Side-chain changes in a nanobody against a Rathayibacter DUF559 protein

The starting design is a 121-residue nanobody (VHH) that sits across two parts of its target, a DUF559 domain-containing protein from Rathayibacter. Its CDR1 and CDR2 meet a helix, while CDR3 and part of the framework lie against neighboring strands and loops. Nobody has measured binding here, so all structures and outcomes are computed predictions.

Target, possibly one domain of the full protein: MRVALVLAGVSGIEANVEIFHAGAFLGRVDLCIPSVRVIVEYHGDYHRVERDRWRRDRARIGRLRAAGYVVIELTGDDLADLPSVVAQVHAAIRR

Starting binder: QVQLVESGGRLVQTGGSLRLSCAASGDIFNIVVFGWFRQAPGKEREFVAAINWRGGYSYYADSVAGRFTISRDNAKNTVALQMNSLKPEDTAIYYCAAEKGISRRGSFDYWGQGTQVTVSS

This is the structural model for those sequences.
């Protein structure tokens, strides 16, 4: 995922980033472009069957969105179409 | 230029409820996040709640979660803070704040003059 974005010309990507806003910890994210507040999150196939994990992920993503981040949530089907993911990231950056 | 004007602050008893309002005017189309902060005498200003202007997502400081609700009215350019189950420690000047644009700073750029909330025993 990160490599495809770098090859598509996306700069400023950080991995495993802790996000803070207004002094509050909002959560840890897979990929982030801090300068434009874009987050890319990968959700594995287990996310719907693990209720406690699902609830924490929804709360975390809700906080991130409240702080002005665009959160692009990807699943396994999205990883089969990397050009589409790159397009989503570019659209979020140019928003 | 953005102007923020808070209203609704007053004296209430412990356990009471109060609704604050923030009217936003000026060049507000680039505002991304609105927030409420508060400052008690002799203490640092602290975060209370934030709301994404477009999406309506919100989050809260732990000290007010479950008691306070931030909301917005895009048609009237207002943000509200509904405060329930008030405690004496909620006594403070409450400030409306706005964060414009997508910025690496992540800081609030505009602030109102504040409205006093006093919670008595």

Numbering runs sequentially along each chain, with no antibody scheme. The binder's V33, N52, Y57 and Y59 cover the target helix between R63 and A67. Binder E99, I102, S103 and F108 gather around target H21 and R37, and framework residues F37 and F47 rest on target A22. Each mutant is built on the best design so far, which I call the incumbent.

Mutant 1. When S58E and E99L are introduced into the starting design, predicted binding is greatly weakened. In CDR3, E99 hydrogen-bonds to target H21 and forms a salt bridge with R37, and leucine can do neither. S58, in CDR2, only grazes target G62 and A66. The mutant has no reliable placement on the target. Losing the carboxylate is a plausible cause, but the two changes can't be separated.

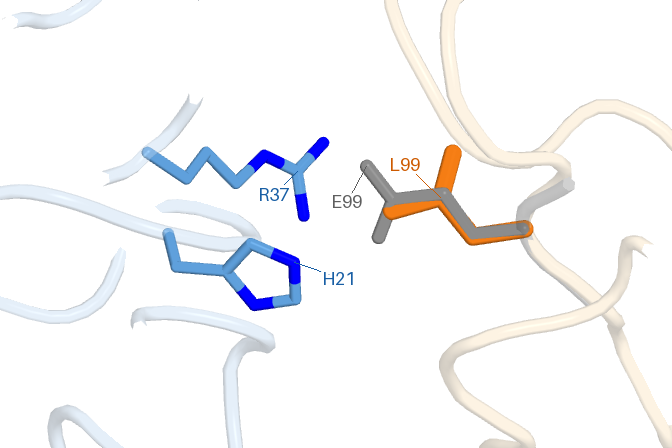
E99L laid onto the earlier pose near target H21 and R37, with the old side chain gray, the new one orange and target residues blue. Each close-up shows one of several predicted models, with close polar atoms joined by dashes; the text follows the consensus of the predictions, so the two can differ.

Mutant 2. When Y57M and R104S are modeled together, the complex is strongly destabilized. The Y57 ring in CDR2 lies against target R65 and A66, while R104 in CDR3 brushes P34 and S35. The pair trades a ring for a flexible chain and removes a positive charge. No dependable pose emerges, so I can't say which matters.

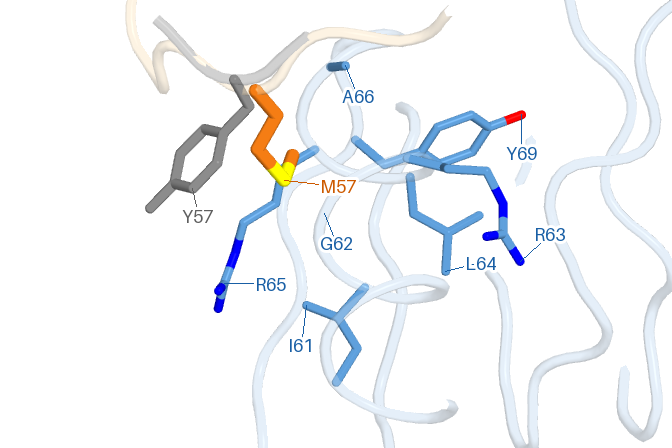
Y57M overlaid on the earlier pose, beside target G62, R65 and A66.

Mutant 3. The binder bearing V32F and S58G is predicted to engage the target far less tightly than the incumbent. V32 in CDR1 hardly reaches target G68, S58 is similarly peripheral, and the mutant's position is uncertain. Those light contacts explain little. A bulky phenylalanine or a flexible glycine could disturb the binder's own loops.

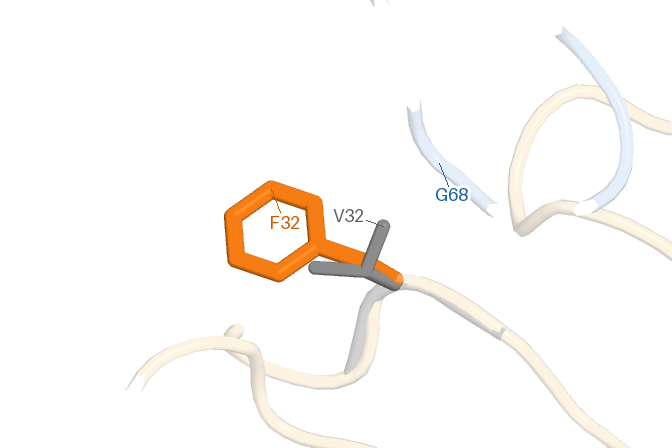
V32F superimposed on the earlier pose, near target G68.

Mutant 4. With G106N and S107E in CDR3, predicted affinity increases relative to the incumbent. G106 only skims target H21 and R37, whereas N106 hydrogen-bonds to the backbone of F20 and rests against H21. An amide suits a strand with an available backbone group. Position 107 makes no lasting target contact before or after, and binder R104 gains a salt bridge with target E14. N106 looks like the contributor, though it isn't isolated. Both changes carry forward.

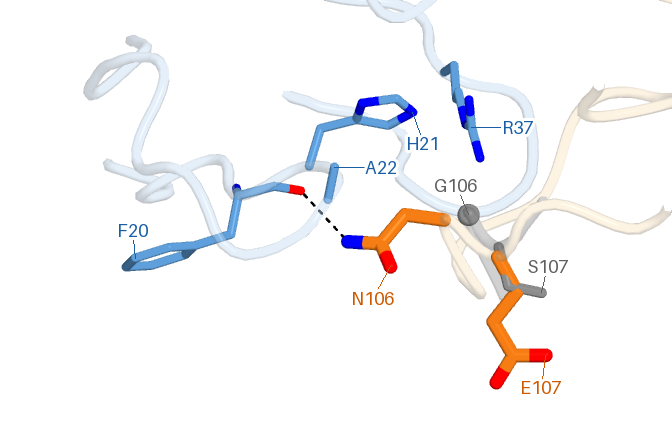
G106N and S107E, shown with target F20, H21, A22 and R37.

Mutant 5. Y57D, when placed in the incumbent, leaves predicted binding about where it was. Aspartate touches target R65 and A66 just as tyrosine does, so the ring appears dispensable. A negative charge beside arginine sounds attractive, but no salt bridge appears. The incumbent keeps Y57.

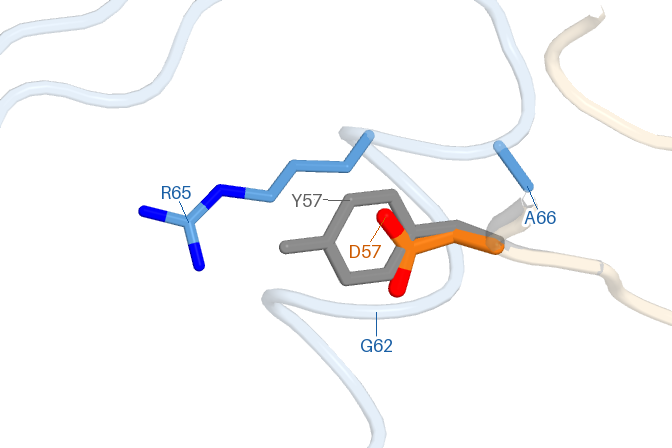
Y57D next to target G62, R65 and A66.

Mutant 6. When V33Y is introduced, predicted binding is much weaker. The compact valine in CDR1 sits against target A67, at the end of the helix, and with tyrosine the binder finds no convincing pose. My inference is that this spot has too little room for a large ring.

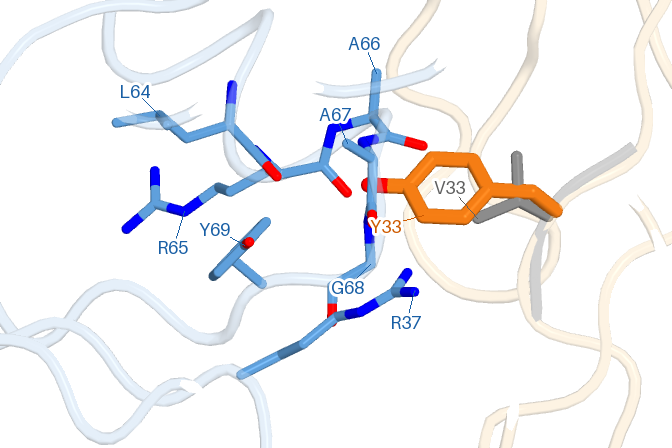
V33Y placed on the earlier pose, by target A66, A67 and G68.

Mutant 7. When Y59S is modeled, the complex is heavily destabilized. Y59 in CDR2 hydrogen-bonds to both the backbone and side chain of target H21 and lies against L26, R63 and A66, spanning strands and helix. Serine retains only the R63 contact. It still has a hydroxyl, but apparently lacks the reach to deliver it to H21.

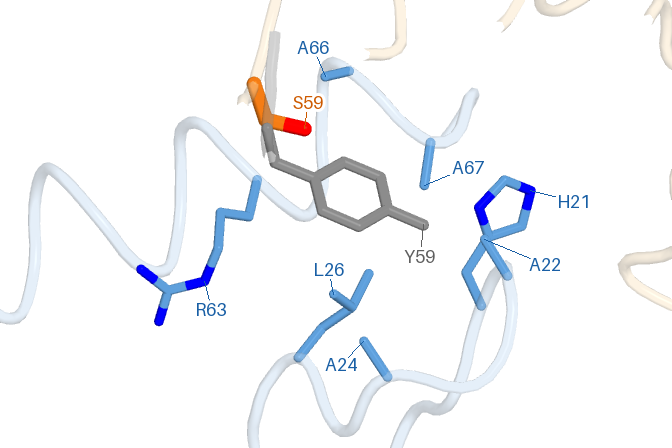
Y59S among target H21, L26, R63 and A66.

Mutant 8. The binder bearing V33S and I51F is expected to hold the target far less tightly. V33S makes the side chain facing target A67 smaller and polar, while I51F adds bulk at a CDR2 position that only brushes A66. The resulting pose can't be trusted. Lost hydrophobic contact and crowding within the binder are both possible.

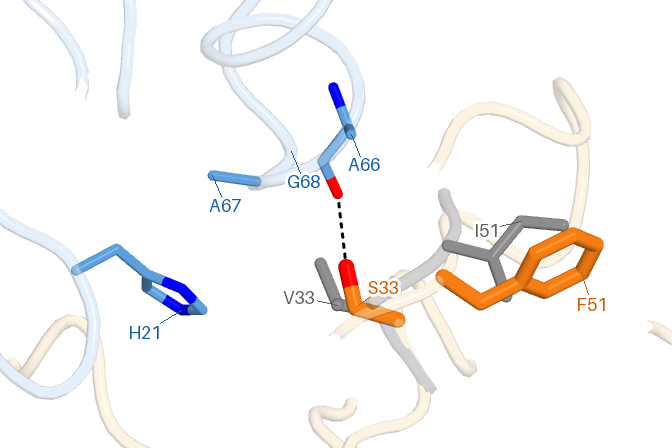
V33S and I51F, with target A66, A67 and G68.

Mutant 9. With R104G and F108W in CDR3, predicted affinity drops sharply. R104 has the salt bridge to target E14 and leans on P34, whereas glycine is left with faint contact to P34 and S35. W108 meets target H21 as F108 does. The visible loss is at 104, and glycine may also loosen the loop, but the larger ring could share the blame.

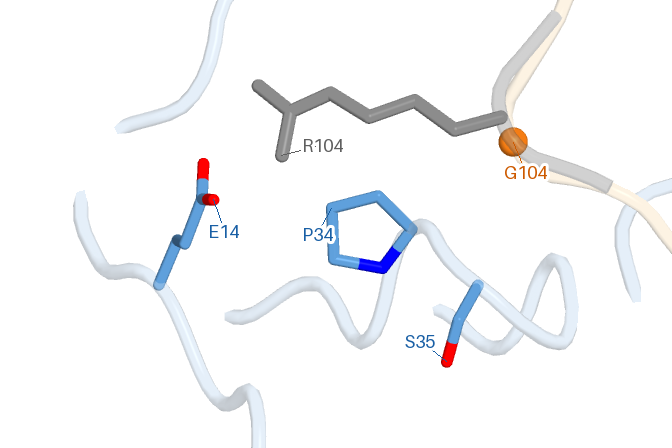
R104G near target E14, P34 and S35.

Mutant 10. Y59W, placed in the incumbent, shifts predicted binding very unfavorably. The binder no longer settles into a credible pose. Tryptophan is aromatic, but it is wider than tyrosine and lacks the hydroxyl at the tip. Together with the serine result, this suggests that the site between target H21 and the helix needs tyrosine's particular shape and hydrogen bonding.

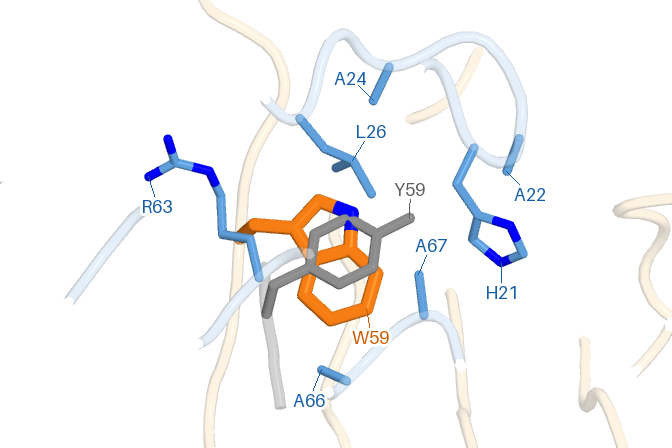
Y59W amid target H21, L26, R63 and A66.

Mutant 11. When Y59W and I102Y are introduced together, predicted binding is severely weakened. I102 in CDR3 normally nestles against target V36 and R37, and Y59 anchors on H21, but this mutant has no clear docking position. Y59W alone already does this, so we learn little about tyrosine at 102.

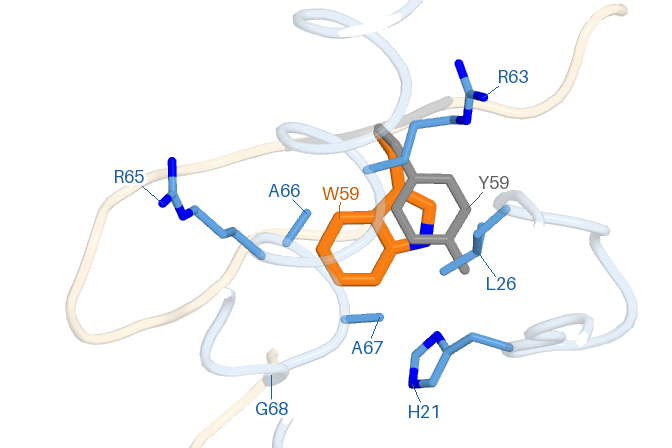
Y59W laid onto the earlier pose, near target H21, L26, R63 and A66.

Mutant 12. When N52M is modeled, the complex is greatly destabilized. N52 in CDR2 hydrogen-bonds to the backbone of target R65 and touches A66. Methionine is longer and can't donate that bond, and the mutant can't be positioned with confidence. The end of a helix exposes carbonyls, which probably explains why a short amide suits it.

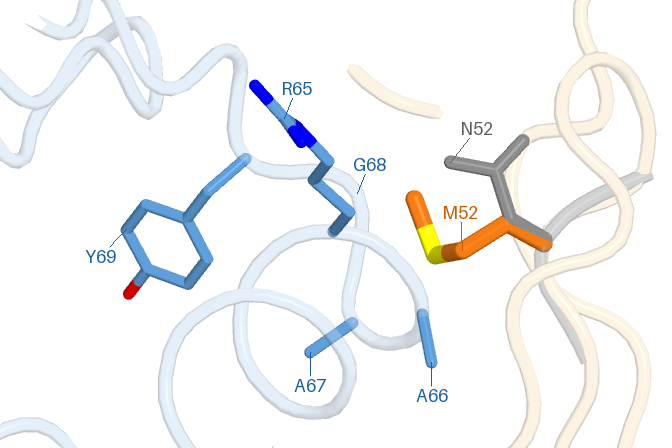
N52M overlaid on the earlier pose, beside target R65, A66 and A67.

Mutant 13. The binder bearing Y57N and S58R is predicted to engage the target much less tightly. The old residues face target G62, R65 and A66, and the new pair yields no reliable pose. Since the similarly sized aspartate is tolerated at 57, I suspect R58, which brings bulk and positive charge toward an arginine-rich helix. Still, position 58 has only been changed alongside something else.

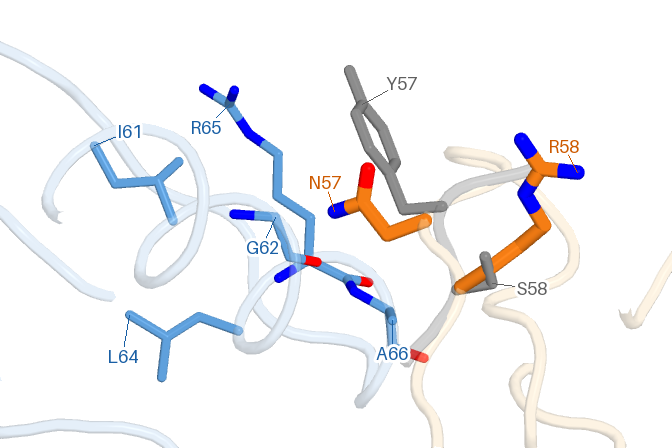
Y57N and S58R superimposed on the earlier pose, by target G62, R65 and A66.

Mutant 14. With N106R, predicted affinity falls far below the incumbent's. Arginine keeps the hydrogen bond to the target's F20 backbone and the contact with H21, and it also lies against F20, so the contacts don't explain the drop. One possibility is that a long, positive side chain is unwelcome near target R37.

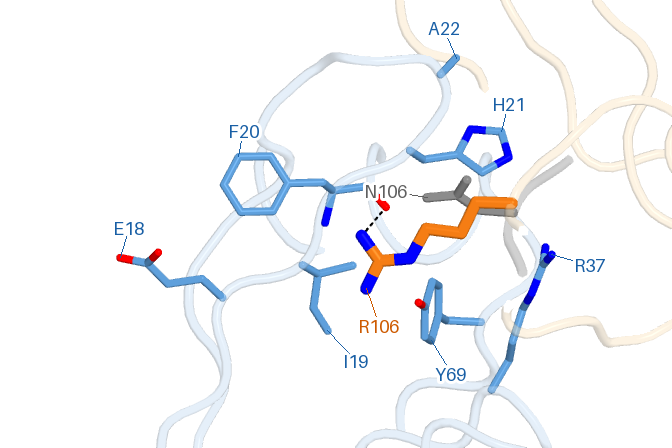
N106R with target F20, H21 and R37.

Mutant 15. I102V and S103T, placed in the incumbent's CDR3, leave predicted binding essentially unchanged. V102 keeps isoleucine's contacts with target V36 and R37 and also touches R95. T103 preserves the backbone hydrogen bond to R37, which doesn't require a particular side chain. These conservative changes preserve the local chemistry, and neither is carried forward.

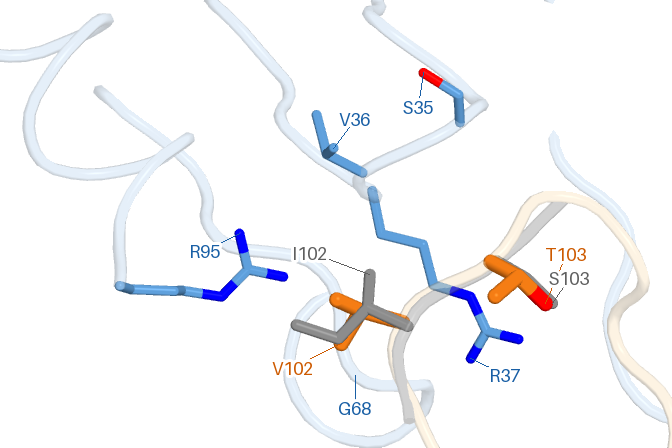
I102V and S103T alongside target V36, R37 and R95.

Mutant 16. When G55E is introduced into CDR2, predicted binding improves. Neither glycine nor glutamate has a persistent target contact, so direct interactions don't account for the gain. Glutamate might restrain the loop or add long-range attraction to the helix's arginines, but both are guesses. This mutant becomes the incumbent.

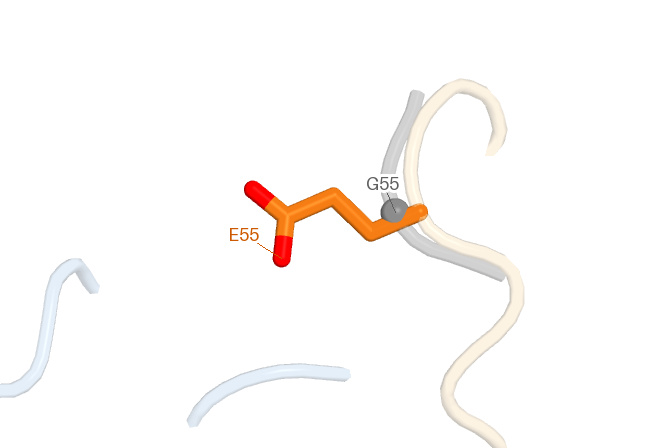
G55E, with no target residue close enough to be drawn.

Mutant 17. When Y59S is modeled in this new incumbent, the complex is strongly destabilized. Serine again keeps only target R63, giving up H21, L26 and A66. Elsewhere, binder F37 and F47 leave target A22, and S103 loses its backbone bond to R37. Binder E99 now presses against H21, and N106 picks up hydrogen bonds to the A22 backbone and Y69, but these don't compensate. Y59 seems to help seat the whole binder, and it stays.

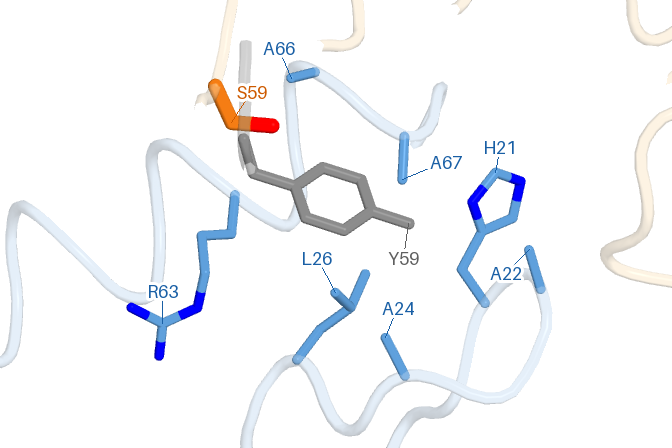
Y59S in the E55 background, with target H21, L26, R63 and A66.

The best design overall is mutant 16, carrying G55E, G106N and S107E. Its predicted binding is far better than the starting design's, and its interface is modeled with confidence. In that model, binder R105 adds a backbone hydrogen bond to target R37, while R104 rests on P34 without the E14 salt bridge.

Final binder: QVQLVESGGRLVQTGGSLRLSCAASGDIFNIVVFGWFRQAPGKEREFVAAINWREGYSYYADSVAGRFTISRDNAKNTVALQMNSLKPEDTAIYYCAAEKGISRRNEFDYWGQGTQVTVSS

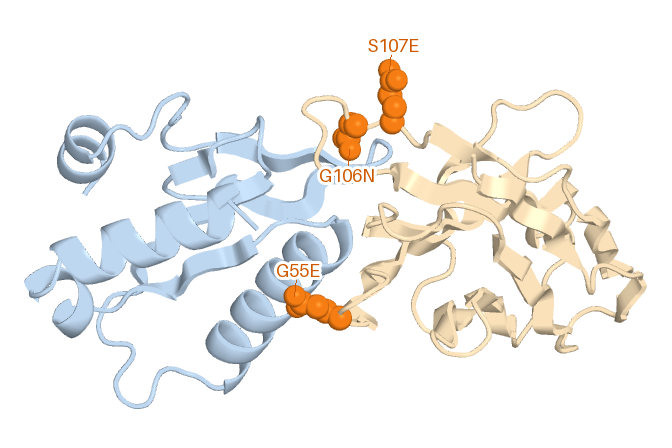
The final complex, with the target pale blue, the binder pale orange and side chains that differ from the start as orange spheres.

So what does this target want? The predictions favor a binder that surrounds target H21 while holding the end of the adjacent helix. The clearest preferences on the binder are tyrosine at 59 to bridge those features, a short hydrogen-bond donor at 52 for the R65 backbone, and a compact side chain such as valine at 33 against A67. They also favor asparagine at 106, facing the F20 backbone and tested with E107, and glutamate at 55, for reasons that remain unclear.

On less direct evidence, keep binder E99 for target H21 and R37, F108 against H21, R104 by P34, and the framework phenylalanines over A22. Position 57 tolerates aspartate, and 102 and 103 accept valine and threonine together. The predictions argue against serine or tryptophan at 59, tyrosine at 33, methionine at 52 and arginine at 106, and every pair that alters S58 fares poorly.